The binder covered a surface made mostly of strands and loops on a WGR domain-containing protein from Corallococcus, with exposed hydrophobic side chains lying among charged ones. The binder was an antibody Fv, and its residues are numbered sequentially along each chain. Every structure and binding change here was predicted by computer, and none was measured.

Target: MSHFLANEALRSVVLYHPKPTEGWRYAVYTRKGGILDGRLLDSTPSTSFDEAQARMEQKLVELFGRPSTLRWEETSPGWWTGEALDGEA

Starting design: VH: QVQLVQSGAEMKKPGSSVKVSCKASGGTFSTIVFDWVRQAPGQGLEWMGGIDPEYDYTKYAEKFQGRLTITADRATNTAYMELSSLRFEDTAIYYCARLEYDLRHGKQFDYWGQGTLVTVSS VL: DIVMTQSPLSLPVTPGEPASISCRSNQSRIGDSDINNINWYLQRPGQSPQVLIYFVDIRAPGVPDRFSGSGSGTDFTLKISRVEAEDVGVYYCMQRLGNVATFGPGTKVDIK

Co-folded model of the target and the binder:
């Protein structure tokens, strides 16, 4: 099975920088309460949020098998939440 | 400051069922999962399943599918597990654990109950 | 199916000496992403488990800095820089993938 979350609906994603010496980590939350954590292995401490966001949205296509539309907000310094918008199927 | 208190020890016969409760107090985060984990005498920890009570979203280990039911009561902040068709090998300490997720910061917190001994014997 | 292994399964230690416990998962990635939800738990004799390390290398609140976690891919390590008497117990690694958790078999740490 190539899309691990194909039968789930995206609720939100957190992207965060746990330390200034590390790249980005993520947590994916599904509408039915599923959680998947990971690292963006292709990111570094210098990777900007805009670049991390683009890579994360690409990862979500890989996970769900379809594109997601998200509204992103920095919830504290170095911590971002993307909320899924209506229209996901 | 989350505290998990489980129901008391049970003595059961083979073929019967047991229901164990886990009442949580405290907690401040919006996403909460209750897990059930058991430990047979002299053995390691074995995850059985869990529930997100906000969405009634349950997952079961394949081994327990068909005889384990996990439920929750949001009004009392209590999770339950019921294991049916009990066998001698189901003798174990049954733990609940509560994971809280800070969705705004991507953090999680683990809390464990005191355990409930279930003894299955003739 | 996730399979977790630990090495060694039994670890006799001398207080003041370092200790190291290895954990291996048969599954490390979804696509190009590492799976970070690796936790370490300590179960002291007669007690419930308690989390020591979550997300590979983040110490839980109140856990002494002699405990450290590391690893990536399929291989993870818990280190105790100087073992103390209260460190006796069974150490479990656990991987969570989605809402499914899998524990390793445990490493029993005892004083020699």
């Amino acid at each position: 099975m190539s899309h691990f979350l194909a039968n789930e609906a995206l609720r939100s994603v957190v992207l965060y920088h746990p330390k200034p010496t590390e790249g980005w980590r993520y947590a994916v939350y599904t509408r039915k309460g599923g959680i998947l954590d990971g690292r963006l292995l292709d990111s570094t401490p210098s990777t900007s949020f805009d670049e991390a966001q683009a890579r994360m949205e690409q990862k979500l296509v890989e996970l769900f098998g379809r594109p997601s539309t998200l509204r992103w907000e920095e919830t504290s310094p170095g911590w971002w939440t993307g909320e899924a918008l209506d229209g996901e199927a | 400051q989350v505290q998990l208190v489980q129901s008391g020890a049970e003595m059961k016969k083979p073929g019967s069922s047991v229901k164990v409760s886990c009442k949580a107090s405290g907690g401040t985060f919006s996403t909460i999962v209750f897990d059930w984990v058991r430990q047979a005498p002299g053995q390691g920890l074995e995850w059985m399943g869990g529930i997100d009570p906000e969405y009634d979203y349950t997952k079961y280990a394949e081994k327990f599918q068909g005889r384990l039911t996990i439920t929750a009561d949001r009004a009392t902040n209590t999770a339950y597990m019921e294991l049916s068709s009990l066998r001698f090998e189901d003798t174990a300490i049954y733990y609940c654990a509560r994971l809280e997720y800070d969705l705004r910061h991507g953090k999680q917190f683990d809390y464990w109950g005191q355990g409930t001994l279930v003894t299955v014997s003739s | 199916d996730i399979v977790m292994t630990q090495s060694p399964l039994s670890l006799p230690v001398t207080p003041g000496e370092p200790a190291s416990i290895s954990c291996r998962s048969n599954q490390s990635r979804i696509g190009d992403s590492d799976i970070n939800n690796i936790n370490w738990y300590l179960q002291r004799p007669g007690q419930s488990p308690q989390v020591l390390i979550y997300f590979v290398d983040i110490r839980a609140p109140g856990v002494p800095d002699r405990f450290s976690g590391s690893g990536s891919g399929t291989d993870f390590t818990l280190k105790i820089s100087r073992v103390e008497a209260e460190d006796v117990g069974v150490y479990y690694c656990m991987q969570r993938l989605g809402n499914v958790a899998t524990f390793g078999p445990g490493t029993k740490v005892d004083i020699k």

At the start, the light chain lay across the target's Gly33 to Arg39 stretch and reached Phe4, Arg25 and Lys59. The heavy chain met target Arg11, Arg31 and Lys32 with its second loop, and Tyr29, Thr75 and Trp79 with its third. Each candidate was compared with its parent, the best design up to that point.

With heavy-chain Q108E + light-chain N37F, the binder was predicted to grip the target about the same. Heavy-chain position 108 made no lasting contact either way. Light-chain Phe37 gave up the asparagine's side-chain hydrogen bond to target Asp37, made a backbone one, and leaned against target Ile35. The pose shifted, trading some heavy-chain contacts for others, and the parent stayed.

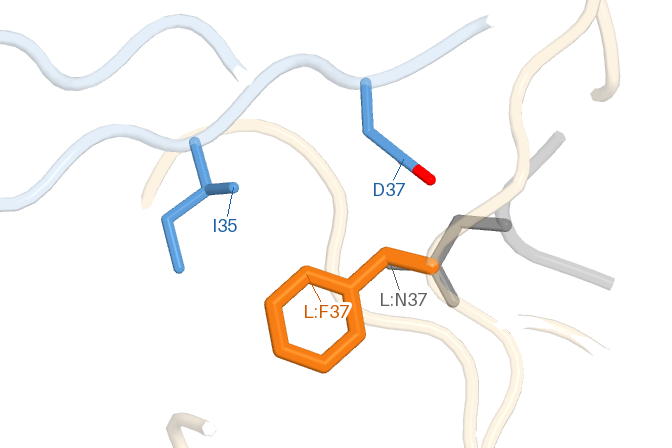
Light-chain N37F near target Ile35 and Asp37, with the old side chain in gray, the new one in orange and target residues in blue. Throughout, dashed lines are the polar contacts of just the one model drawn; a bond that most other predictions lack is treated as absent in the text.

Applied to the parent, light-chain D57T + N99L disfavored binding in the model. Light-chain Asp57 had formed a salt bridge with target Arg25, and Asn99 had hydrogen-bonded to the backbone of target Gly33 and Ile35. Removing those polar groups may have hurt, but the candidate could not be placed reliably enough to say.

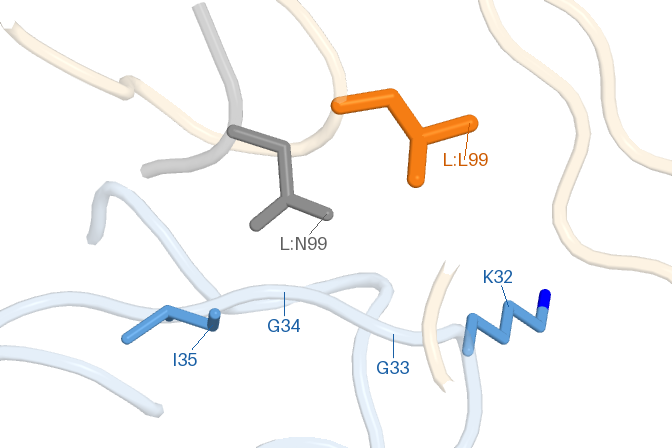
Light-chain N99L beside target Lys32, Gly33, Gly34 and Ile35.

The predicted affinity of heavy-chain G106P + light-chain G98L came out far ahead. Both glycines had only grazed the target. Heavy-chain Pro106 now rested against target Tyr16 and Trp79, while light-chain Leu98 met target Phe4 and Leu5 and formed a backbone hydrogen bond with Ile35. Filling empty space beside hydrophobic groups probably helped, as may stiffer loops, though the credit cannot be divided. This became the parent.

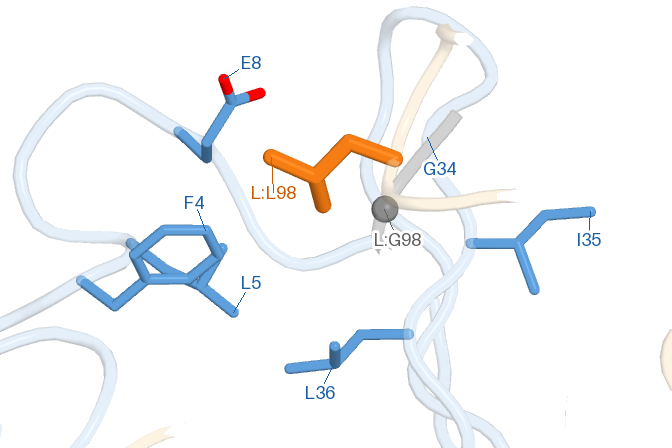
Light-chain G98L among target Phe4, Leu5, Ile35 and Leu36.

The computed outcome for heavy-chain D52N + light-chain N37F was a gain. Heavy-chain Asn52 kept the aspartate's hydrogen bond to the target Gly33 backbone but lost its salt bridge to Arg11. Light-chain Phe37 spread across target Arg25, Asp37, Gly38 and Arg39, where the asparagine had touched only Asp37. N37F had earlier been part of a neutral pair, so the gain could reflect the new background, D52N or both. Both substitutions were carried forward.

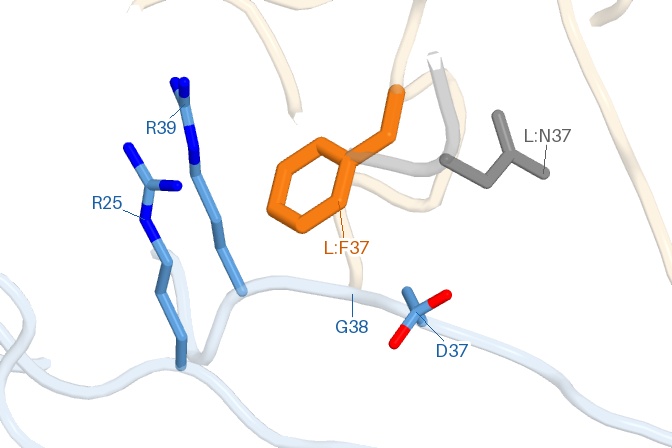
Light-chain N37F with target Arg25, Asp37, Gly38 and Arg39.

According to the prediction, heavy-chain P106G + light-chain S33I made the binder worse at holding the target. Returning to glycine surrendered most of the proline's contact with target Val14, Tyr16, Ala27 and Trp79. Light-chain Ile33 exchanged the serine's hydrogen bond to target Tyr26 for hydrophobic contact with Phe4, Leu36 and Leu63, which apparently did not compensate.

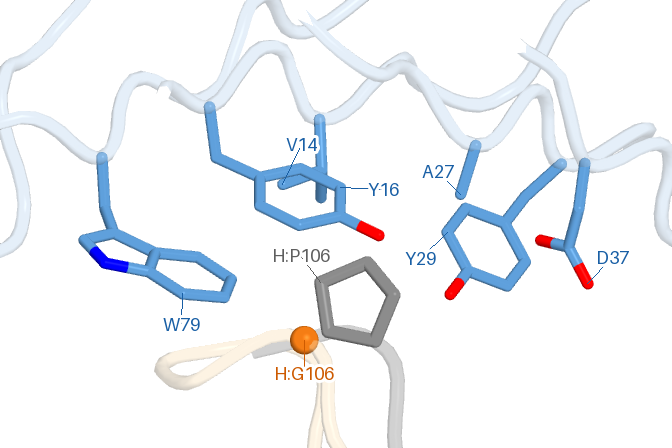
Heavy-chain P106G near target Val14, Tyr16, Ala27 and Trp79.

The heavy-chain N52R + light-chain I30R candidate brought no predicted gain or loss. Heavy-chain Arg52 still hydrogen-bonded to the target Gly33 backbone. Light-chain Arg30 still touched target Phe4 and added a backbone hydrogen bond to Lys59. The long side chains seemed able to do their predecessors' jobs, and the parent stayed.

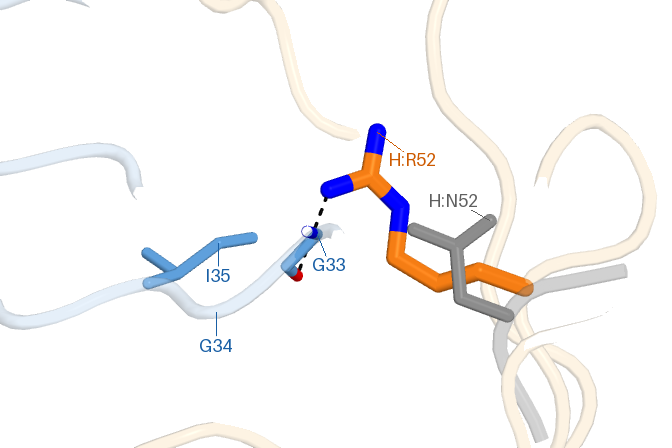
Heavy-chain N52R beside target Gly33, Gly34 and Ile35.

With heavy-chain H105Y + P106G, the modelled grip weakened. Heavy-chain Tyr105 reached target Thr75 but lost the histidine's hydrogen bond to Ser76 and its contact with Trp79. Gly106 again only skimmed the patch that proline had filled. This second setback involving P106G suggested that the proline mattered.

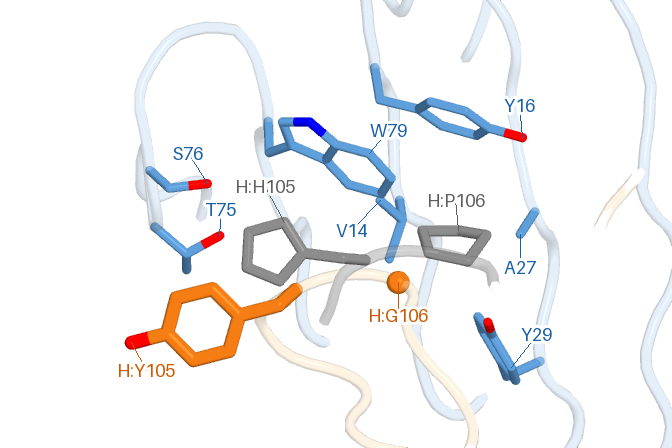
Heavy-chain H105Y + P106G near target Val14, Tyr16, Thr75, Ser76 and Trp79.

Heavy-chain P106A + light-chain D57I strongly disfavored predicted binding. Heavy-chain Ala106 retained target Val14 and Trp79 but no longer reached Tyr16 or Ala27. Light-chain Ile57 lay against target Pro18 and Arg25, at the expense of the aspartate's salt bridges to Lys19 and Arg25. Those bridges may well have been worth more than the relief of removing a negative charge near target Glu22.

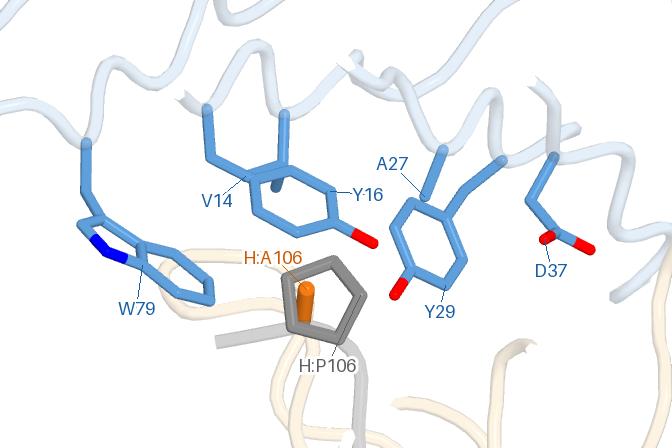
Heavy-chain P106A near target Val14, Tyr16, Ala27 and Trp79.

The computed affinity of light-chain D34E + N99F came out far behind. Light-chain Asp34 had sat against target Arg39 and Leu41, with a backbone hydrogen bond to Arg39, whereas the longer glutamate hardly engaged them. Phe99 touched target Gly33 but had no polar group to replace the asparagine's hydrogen bonds. Either loss could have been responsible.

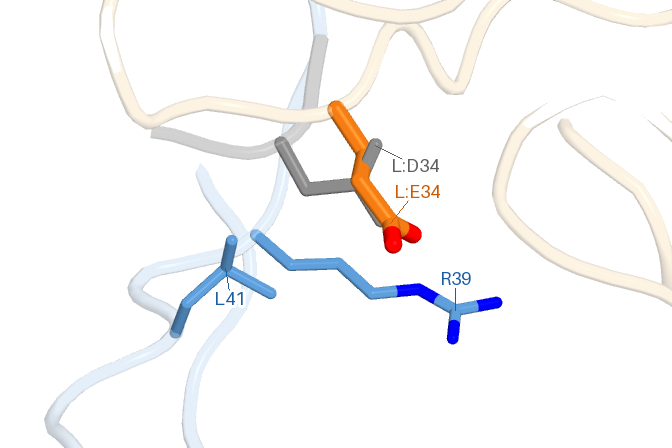
Light-chain D34E beside target Arg39 and Leu41.

For heavy-chain R104S + H105T, the predicted outcome was a loss. The shorter side chains fell away from target Thr75, Ser76 and Trp79. Neighboring heavy-chain Pro106 also lost touch with target Val14 and Ala27, so the cost may have spread along the loop.

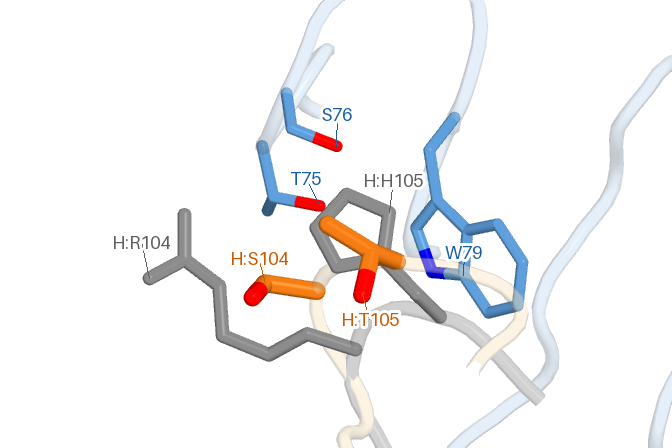
Heavy-chain R104S + H105T near target Thr75, Ser76 and Trp79.

In the model, heavy-chain H105I + light-chain N99Y made the binder better at holding the target. Heavy-chain Ile105 made no persistent contact, which points to the tyrosine as the likelier contributor, although it was never tried alone. Light-chain Tyr99 gave up the asparagine's bonds to the target backbone, but lay along target Lys32, Gly33 and Gly34 and hydrogen-bonded to Glu8 and Thr30. It offered both a ring and a hydroxyl, a combination that leucine and phenylalanine lacked. This became the parent.

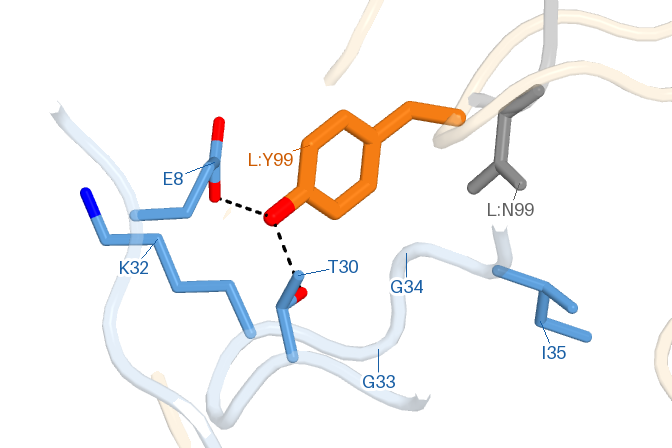
Light-chain N99Y with target Glu8, Thr30, Lys32, Gly33 and Gly34.

The heavy-chain S30D + light-chain I30L candidate was expected to bind much like its parent, which stayed. Heavy-chain Asp30 only brushed target Arg11, where the serine had made no regular contact. Light-chain Leu30 kept target Phe4 and added Leu36, a conservative exchange in a hydrophobic spot.

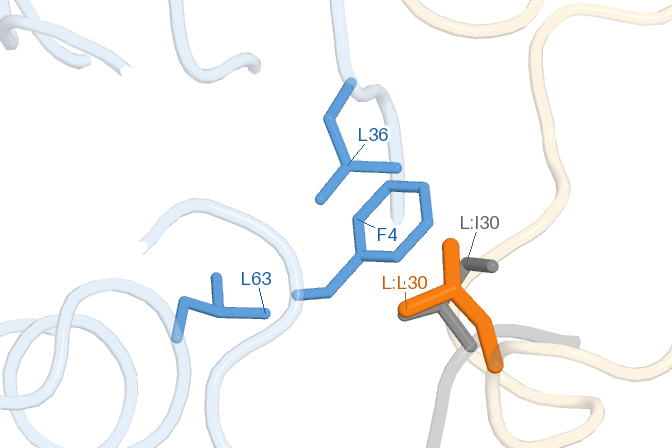
Light-chain I30L beside target Phe4, Leu36 and Leu63.

With light-chain D32S + L98Y, the predicted grip was far worse. Light-chain Ser32 replaced a salt bridge to target Lys59 with hydrogen bonds to Lys59 and Glu62. Tyr98 kept the leucine's contacts and also reached target Glu8 and Thr30, but light-chain Tyr99 lost its packing against Glu8 and its bond to Thr30. The adjacent tyrosines appeared to compete for the same site.

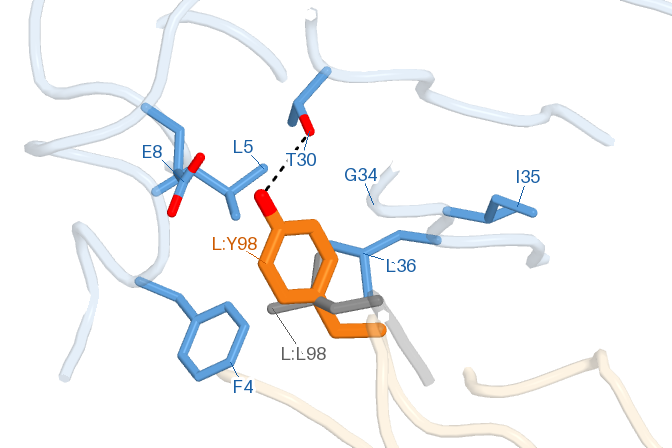
Light-chain L98Y among target Phe4, Leu5, Glu8, Thr30 and Ile35.

Heavy-chain Y55E + light-chain S33I was binding-neutral in the prediction. Heavy-chain Glu55 stayed against target Arg31 and Lys32, as the tyrosine had, and added a salt bridge to Arg31. Light-chain Ile33 traded hydrogen bonds to target Tyr26 and Lys59 for contact with Phe4, Leu36 and Leu63. The effects may have cancelled or both been small, and the parent stayed.

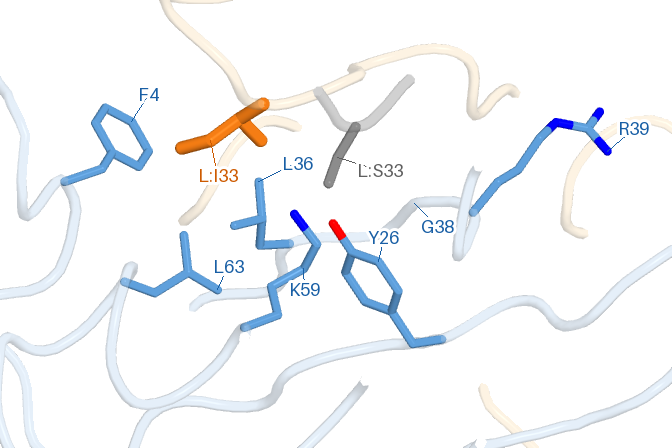
Light-chain S33I among target Phe4, Tyr26, Leu36, Lys59 and Leu63.

The modelled affinity of light-chain F37Y + L98Y came out far behind. Light-chain Tyr37 met target Ile35, where the phenylalanine had rested on Asp37. Tyr98 again reached target Glu8 and Thr30 at the expense of light-chain Tyr99. The same disruption in two large losses made L98Y the main suspect, despite its extra contacts.

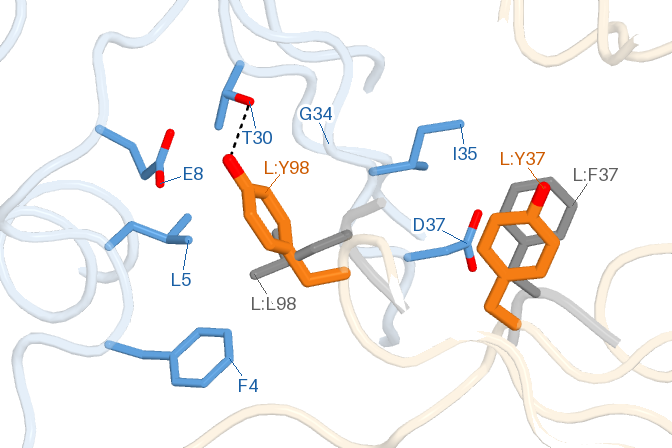
Light-chain F37Y + L98Y near target Phe4, Glu8, Thr30, Ile35 and Asp37.

The best design carried heavy-chain D52N + H105I + G106P and light-chain N37F + G98L + N99Y. It was predicted to bind far better than the start, with a confidently modelled interface.

Final design: VH: QVQLVQSGAEMKKPGSSVKVSCKASGGTFSTIVFDWVRQAPGQGLEWMGGINPEYDYTKYAEKFQGRLTITADRATNTAYMELSSLRFEDTAIYYCARLEYDLRIPKQFDYWGQGTLVTVSS VL: DIVMTQSPLSLPVTPGEPASISCRSNQSRIGDSDINFINWYLQRPGQSPQVLIYFVDIRAPGVPDRFSGSGSGTDFTLKISRVEAEDVGVYYCMQRLLYVATFGPGTKVDIK

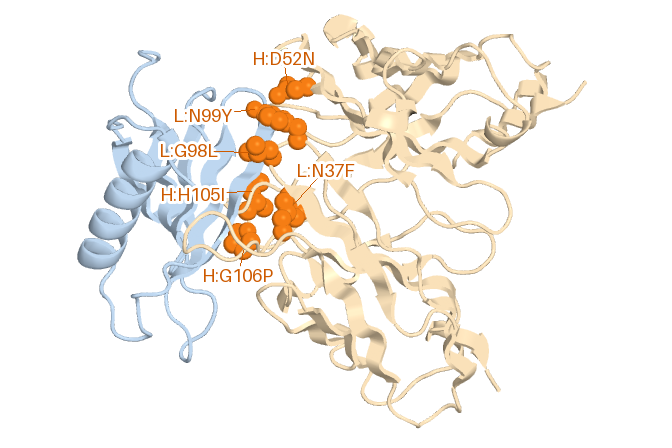
The whole final complex, with the target in pale blue, the binder in pale orange and side chains that differ from the start as orange spheres.

Against this target, the predictions favor an interface carried largely by the light chain. There they favor leucine at 98 against target Phe4 and Leu5, tyrosine at 99 reaching target Glu8 and Thr30, and phenylalanine at 37 over target Asp37. They also support keeping light-chain Asp57 facing target Lys19 and Arg25, and Asp32 facing Lys59. On the heavy chain, they favor a hydrogen-bond donor at 52 near the target's Lys32 and Gly33 backbone, and proline at 106, although its contacts near target Tyr16 and Trp79 were not prominent in the final model. Light-chain 30 and heavy-chain 55 appeared more tolerant.

Since substitutions came in pairs, each preference is an inference. The predictions argue against crowding light-chain Tyr99 with a tyrosine at 98, putting a purely hydrophobic side chain at 99, removing the charge at light-chain 57, lengthening light-chain Asp34, or shrinking heavy-chain Arg104 or Pro106.